Client: The target is a RusA family crossover junction endodeoxyribonuclease, or possibly one domain of it.

Target sequence: MIEFTIPLRPVTKKNHQQIRVNGKTGKRYIAQSEAYREYEQQCELLIPAEYKQRIDRPVNVKAVYYMPQARRVDLTNLNSALHDVLVKAEVLKDDSSLSPRIVVGTDGSRVEVDRDNPRTEVEITEAGE

Starting minibinder: MFPSYEEQLKKNGKYSKERIIKKARKMSPKKIRRQLKILKKNMGKKFFKLVKKIILKVLKEKE

Here is the predicted structure of the unmutated complex.
Amino acid sequence: MIEFTIPLRPVTKKNHQQIRVNGKTGKRYIAQSEAYREYEQQCELLIPAEYKQRIDRPVNVKAVYYMPQARRVDLTNLNSALHDVLVKAEVLKDDSSLSPRIVVGTDGSRVEVDRDNPRTEVEITEAGE
Amino acid sequence: MFPSYEEQLKKNGKYSKERIIKKARKMSPKKIRRQLKILKKNMGKKFFKLVKKIILKVLKEKE
């Protein structure tokens, strides 16, 4: 069982995709969120090295997301961003299509509000039957 | 009971602080300042003060 806090406002990947125009060519393209890329880099800095275990067994990832303001947020999009970050930060092994699935549940995950202390509280436990 | 980020730094002090220091030492002073701006934007004030103190020590060493 691994427990840690990410002391950053939670982000999603999908809520910030936008169609933009390349100023040089005039062609349209889909831009990825700069906020997500910043979040990913900061998580790599802030997640303690003792949790970089490249877990390769089935786990449940419980995440409580403390948002800086009250608004409706899609829990699935928050989970997707967190799981990608956990792989990038080497907490979880890379979950490729050729590997067994690692995150098999998100039981207990929810969204809360904390204006003064936005964060994500992460608990990773081995999944049992 | 879930540990606060302050407790997380204390519990793993050498290794947690060492991780932040090691990463910051690989960055240019310009990149460190950019990361501090992003952290200030995305953290609560109390936690930012703790992380800022660690990172500024590294910036001082490089300048």
């Amino acid at each position: 069982m691994i427990e840690f806090t990410i002391p950053l406002r939670p982000v999603t990947k999908k809520n910030h995709q936008q169609i933009r125009v390349n100023g040089k060519t005039g062609k349209r393209y889909i831009a990825q969120s700069e906020a997500y890329r910043e979040y990913e880099q900061q998580c790599e800095l802030l997640i303690p090295a003792e949790y970089k275990q490249r877990i390769d067994r089935p786990v449940n990832v419980k995440a409580v997301y403390y948002m800086p303001q009250a608004r409706r947020v899609d829990l699935t999009n928050l989970n997707s961003a967190l799981h990608d970050v956990l792989v990038k930060a080497e907490v979880l092994k890379d979950d490729s299509s050729l590997s067994p699935r690692i995150v098999v549940g998100t039981d207990g995950s929810r969204v809360e509000v904390d204006r003064d202390n936005p964060r994500t509280e992460v608990e990773i436990t081995e999944a049992g039957e | 009971m879930f540990p606060s980020y302050e407790e997380q730094l204390k519990k793993n002090g050498k290794y947690s602080k060492e991780r932040i220091i090691k990463k910051a030492r690989k960055m240019s002073p310009k990149k460190i300042r950019r990361q501090l701006k992003i952290l200030k934007k995305n953290m609560g004030k109390k936690f930012f003060k703790l992380v800022k103190k660690i990172i500024l020590k590294v910036l001082k060493e490089k300048e």

Consultant: All structures and outcomes here are computed predictions, with no binding measured.

Client: The first trial is N12I. In helix 1, binder N12 rests against target E50 and hydrogen-bonds to it. Is predicted binding lower or higher afterward?

Consultant: Higher, so this becomes the baseline. The binder shifts, and I12 settles against target P7, L46 and P48. A branched hydrocarbon probably suits this nonpolar patch better than an amide.

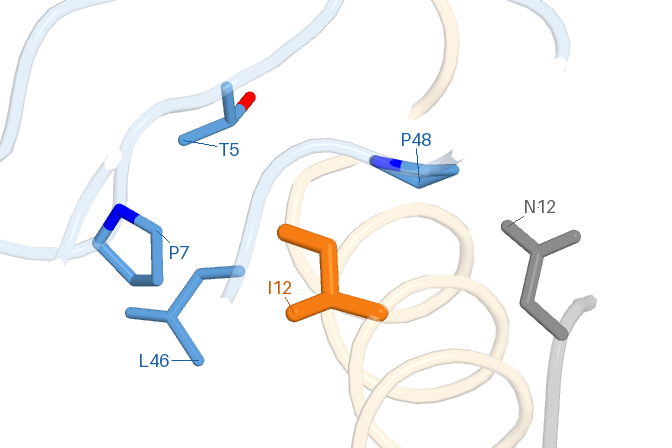
N12I near target T5, P7, L46 and P48, with the old binder overlaid on the new pose; in the close-ups, old side chains are gray, new ones orange and target residues blue. Only one of the repeated predictions is pictured each time, with dashes for its possible hydrogen bonds; the text follows the consensus of the predictions, so the two can differ.

Client: Binder Q8 touches target F4 and T5 and hydrogen-bonds to the T5 backbone. Binder K11 forms a salt bridge with target E50 and a hydrogen bond with Y51. By your best estimate, does Q8F/K11E strengthen, weaken or preserve binding?

Consultant: Weakens, by this estimate, so both are dropped. F8 keeps the packing but cannot make the hydrogen bond, and E11 loses steady contact, perhaps repelled by target E50. Either could be responsible.

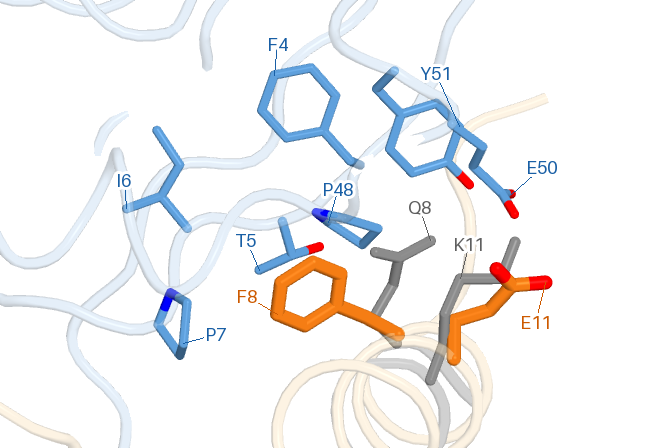
Q8F/K11E with target F4, T5, E50 and Y51.

Client: Binder R19, in helix 1, lies against target L45 and hydrogen-bonds to its backbone, near the like-charged K52. Is R19E expected to bind less well than the baseline?

Consultant: Yes, weaker binding is predicted, and R19 stays. E19 only grazes target L45. Reversing the charge looks attractive near a lysine, but glutamate is shorter and cannot donate to a backbone carbonyl, which may matter more.

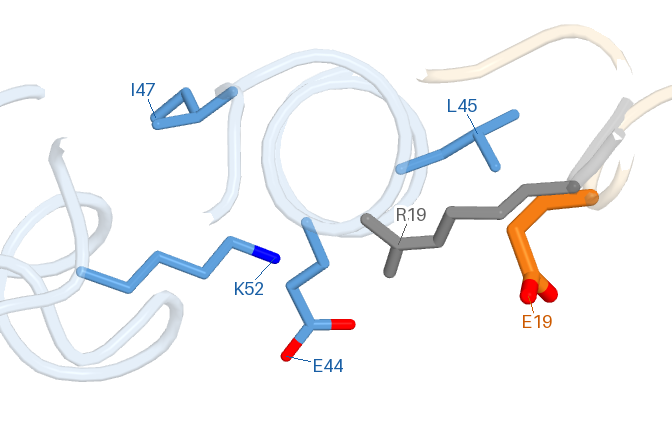
R19E with target E44, L45, I47 and K52.

Client: Binder S16, in helix 1, sits against target L46, while loop residue G44 brushes target P7 and D116 through P118. Does S16A/G44S lower or raise predicted binding?

Consultant: It raises it, and both carry forward. A16 lightly touches target L45 and L46. S44 meets target N117 and makes a backbone-to-backbone hydrogen bond with P7. Alanine favors helices and serine may steady the loop, but their contributions cannot be separated.

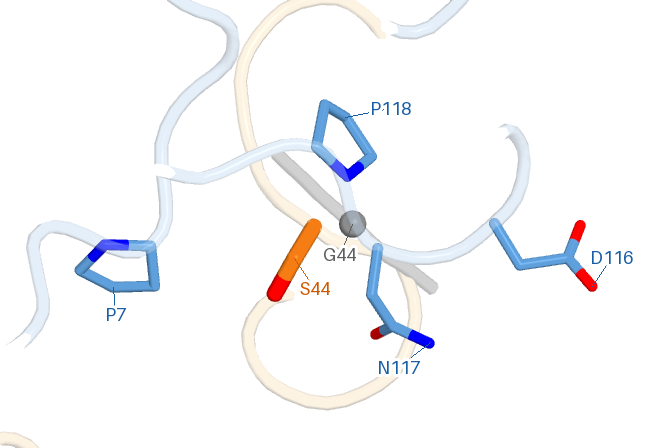
G44S with target P7, D116, N117 and P118.

Client: Binder E6 has no steady target contact, and K41, in helix 2, just reaches target R9. What is your estimate for E6D/K41R?

Consultant: Stronger binding, by this estimate, giving a new baseline. D6 stays out of contact, while R41 forms a salt bridge with target E38. Arginine's reach and broad charged tip plausibly help, though the substitution is not tested alone.

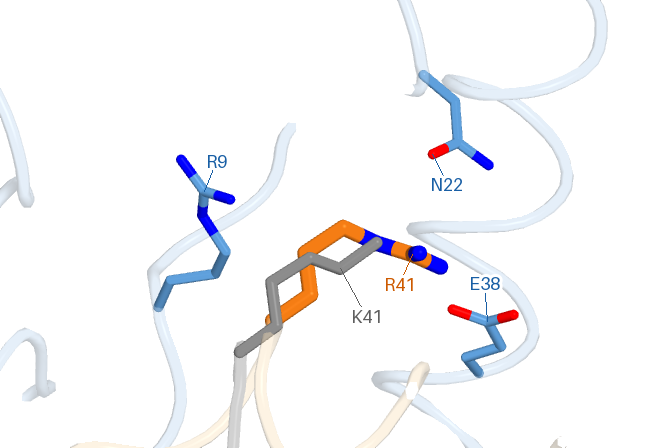
K41R with target R9, N22 and E38.

Client: Binder L39, in helix 2, leans on target Q42. Would one expect L39F to bind less well?

Consultant: No, comparable binding is expected, and L39 remains. The ring rests on the same glutamine, so its extra bulk apparently finds nothing more to grip.

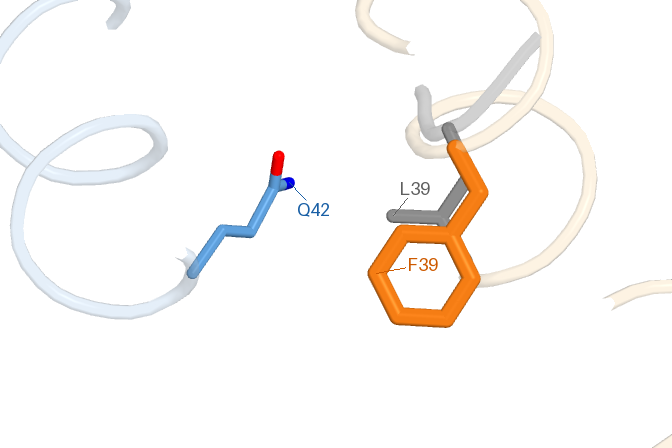
L39F beside target Q42.

Client: Binder R19 still has its packing and backbone hydrogen bond with target L45. Is predicted binding lower or higher after R19F?

Consultant: Much lower, so R19 is kept. F19 touches target L45 without the hydrogen bond. Binder Y15 also loses target I47 and A49, and binder K45 loses its salt bridge to target D116. Taken with R19E, this suggests a need for a long, flexible donor.

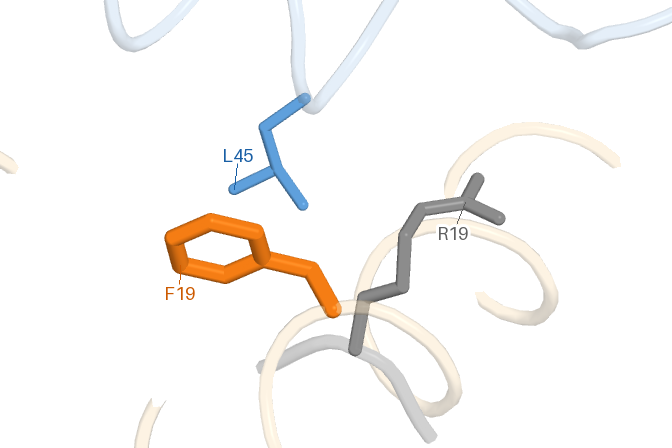
R19F beside target L45.

Client: Binder I55, in helix 3, has no lasting target contact. Do you estimate that I55V strengthens, weakens or preserves binding?

Consultant: Preserves it, by this estimate, and the baseline stands. V55 is also away from the target, where trimming a methyl group seems to matter little.

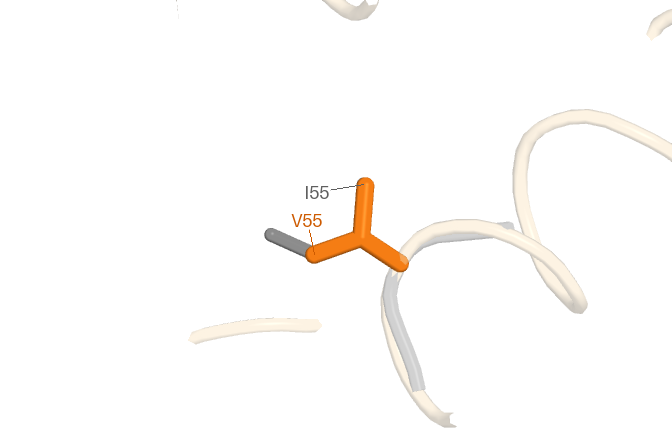
I55V, with no target residue close enough to draw.

Client: Binder Y5, in helix 1, touches target T5, N117 and R119, and hydrogen-bonds to N117. Is weaker binding predicted for Y5L?

Consultant: No, comparable binding is predicted, and Y5 stays. L5 still meets target N117 and R119, so the tyrosine's hydrogen bond looks dispensable. Binder K45 and K46 gain contacts with target N117, perhaps offsetting losses elsewhere. Those include binder R19's hydrogen bond, so that bond alone may not explain the preference for arginine.

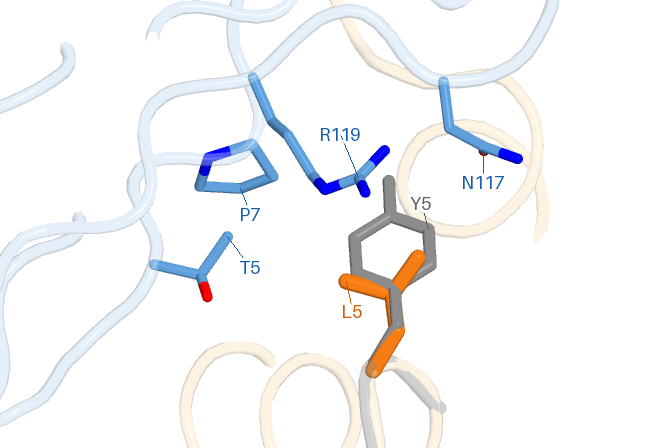
Y5L with target T5, P7, N117 and R119.

Client: Binder Y15, in helix 1, lies across target L46, I47, P48 and A49. Is predicted binding lower or higher with Y15M?

Consultant: Lower, so it is set aside. Of that stretch, M15 reaches only P48. A broad ring probably covers this nonpolar surface better than a narrow, flexible chain.

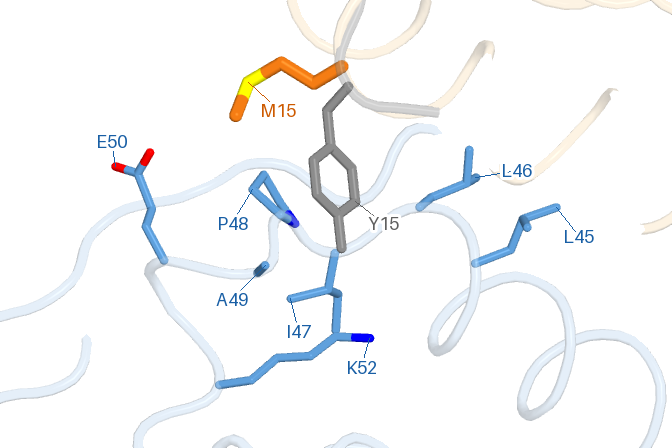
Y15M with target residues L45 through E50 and K52.

Client: Neither S4 nor G13, in binder helix 1, touches the target steadily. What is your estimate for S4E/G13A?

Consultant: It strengthens binding, by this estimate, and both join the baseline. Neither new residue makes steady contact. Binder R41 gains a backbone hydrogen bond with target R9, but other contacts go, including binder K11's salt bridge. The contacts offer no clear explanation; a more stable helix is one possibility.

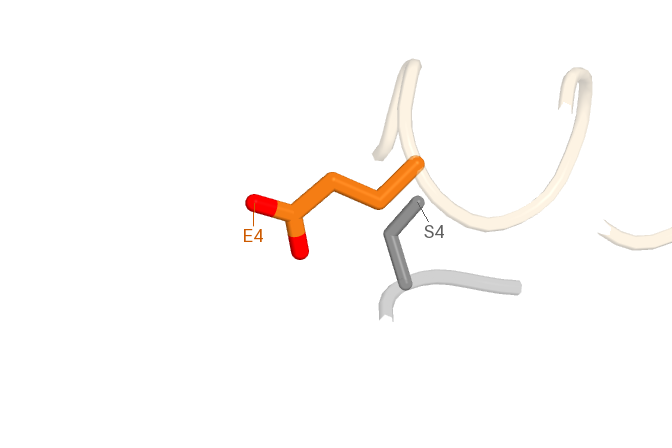
S4E, with no target residue close enough to draw.

Client: Binder I20, in helix 1, rests on target L45, and loop residue M43 on target L8. Would one expect I20V/M43E to bind less well?

Consultant: Yes, far weaker binding is predicted, and neither is kept. V20 hardly reaches target L45, while E43 remains against L8. Placing a charge on a nonpolar surface is a likely cost, though the shorter valine may share the blame.

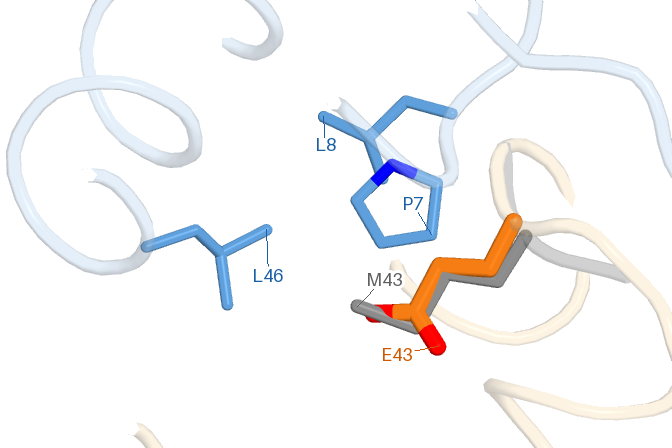
M43E with target P7, L8 and L46.

Client: Binder I38, in helix 2, sits against target E38. Does I38K lower or raise predicted binding?

Consultant: Neither; it is essentially the same, so I38 stays. Lysine lies against the glutamate without a salt bridge appearing. Opposite charges evidently need more than proximity to help.

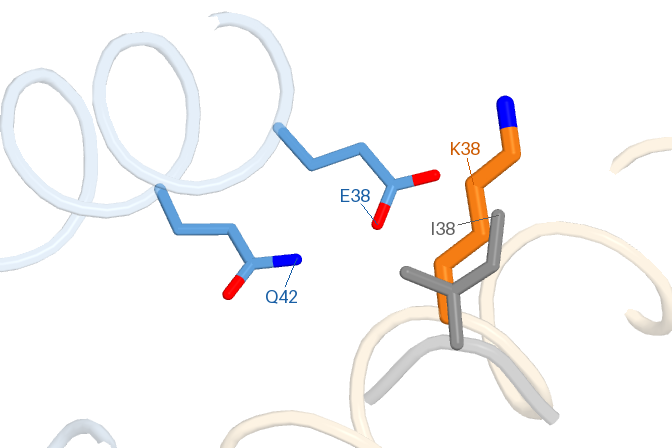
I38K with target E38 and Q42.

Client: Binder I12 now touches target P7 and L46. How do you estimate the reversal, I12N, affects binding?

Consultant: It weakens it, by this estimate, and I12 is retained. N12 trades that packing for a hydrogen bond to the target T5 backbone. Binder Y5 and K11 regain polar contacts, yet these apparently cannot compensate, supporting a hydrophobic residue at position 12.

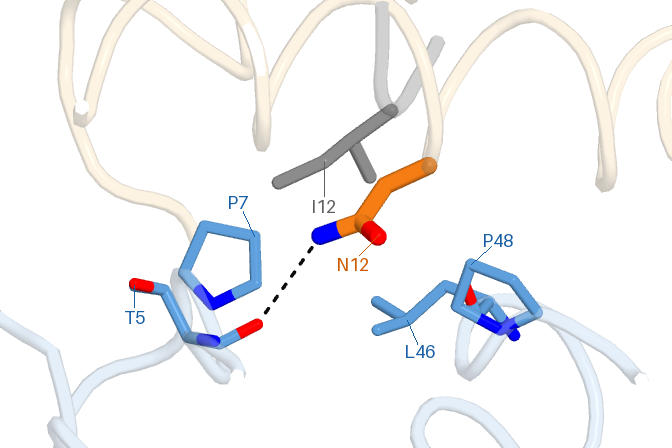
I12N with target T5, P7, L46 and P48.

Client: M1, at the binder's N-terminus, has no steady target contact. Is M1S predicted to bind less well than the baseline?

Consultant: No; better binding is predicted, and S1 enters the baseline. It only skims target N117, too little to explain the gain.

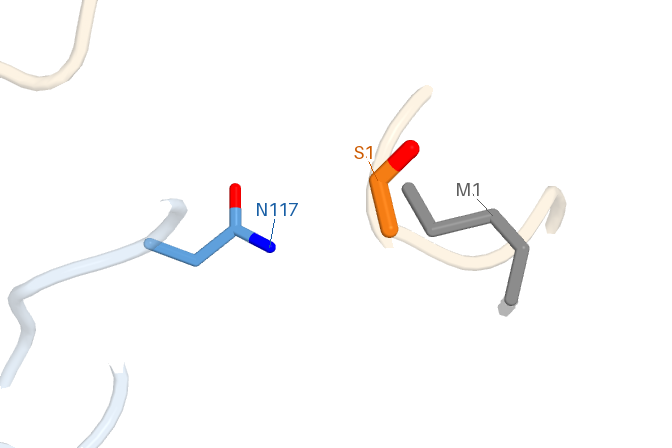
M1S near target N117, with the old binder overlaid on the new pose.

Client: Binder K52 and K60, in helix 3, make no steady contact with the target. Is predicted binding lower or higher after K52R/K60R?

Consultant: Essentially unchanged, so the lysines stay. The arginines preserve the charge and likewise find no steady partner on the target.

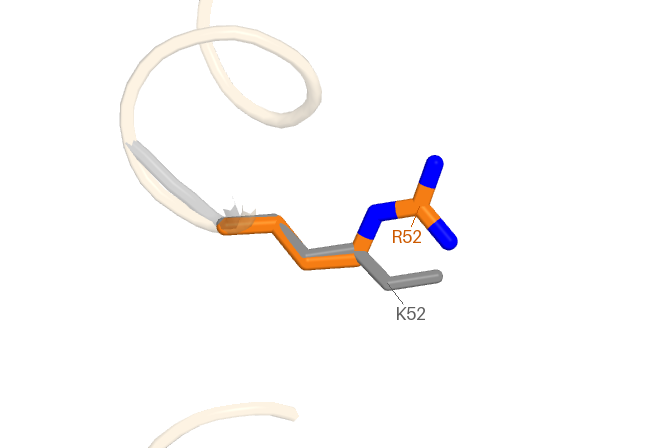
K52R, with no target residue close enough to draw.

Client: Binder Y5 touches target T5, N117 and R119, while F47, in helix 3, presses on target P7 and L46. What is your estimate for Y5H/F47Q?

Consultant: Greatly weakened binding, by this estimate, so both are discarded. The binder shifts, and H5 merely grazes target D114. Q47 leaves the nonpolar patch and hydrogen-bonds to target N117 and the P118 backbone. Losing phenylalanine's packing is a plausible cause, but histidine may contribute too, since position 5's tolerance of leucine need not extend to a polar ring.

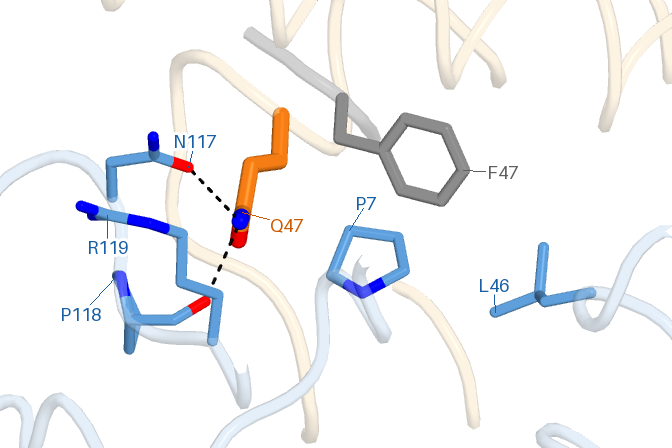
F47Q with target P7, L46, N117, P118 and R119.

Client: Which design is best overall?

Consultant: The one carrying M1S/S4E/E6D/N12I/G13A/S16A/K41R/G44S. It is predicted to bind far better than the start, with a confidently modelled interface.

Final sequence: SFPEYDEQLKKIAKYAKERIIKKARKMSPKKIRRQLKILKRNMSKKFFKLVKKIILKVLKEKE

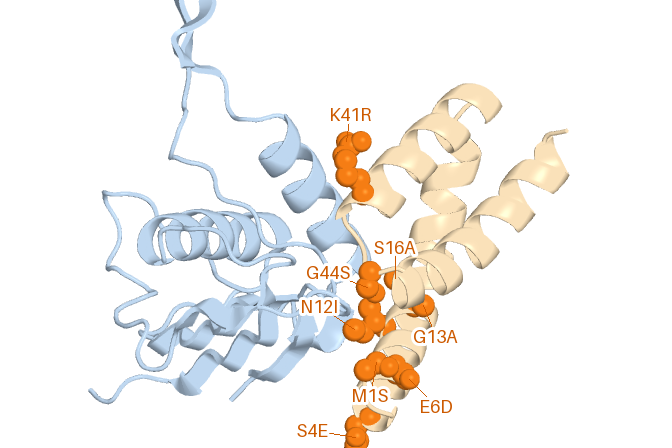
The final complex, with the target pale blue, the binder pale orange and side chains that differ from the start as orange spheres.

Client: What does this target want from a binder?

Consultant: The predictions favor nonpolar coverage of target P7, L8, L45 and L46. Isoleucine at binder position 12 has the clearest support, with L9, A16, M43 and F47 also covering the patch. They also favor tyrosine over methionine at 15, and arginine at 19 against target L45.

Around that patch, the modelled interface uses binder Q8 to hydrogen-bond with target T5, R41 to pair with target E38, and N42 to bond backbone-to-backbone with target R9. Binder position 5 accepts tyrosine or leucine, 38 isoleucine or lysine, and 39 leucine or phenylalanine. Conservative changes away from the interface in helix 3 make little difference.

The predictions argue against glutamate or phenylalanine at binder position 19, and against trading nonpolar packing for hydrogen bonds at 12. On the less certain evidence of paired substitutions, they also disfavor charged or polar replacements at 43 and 47.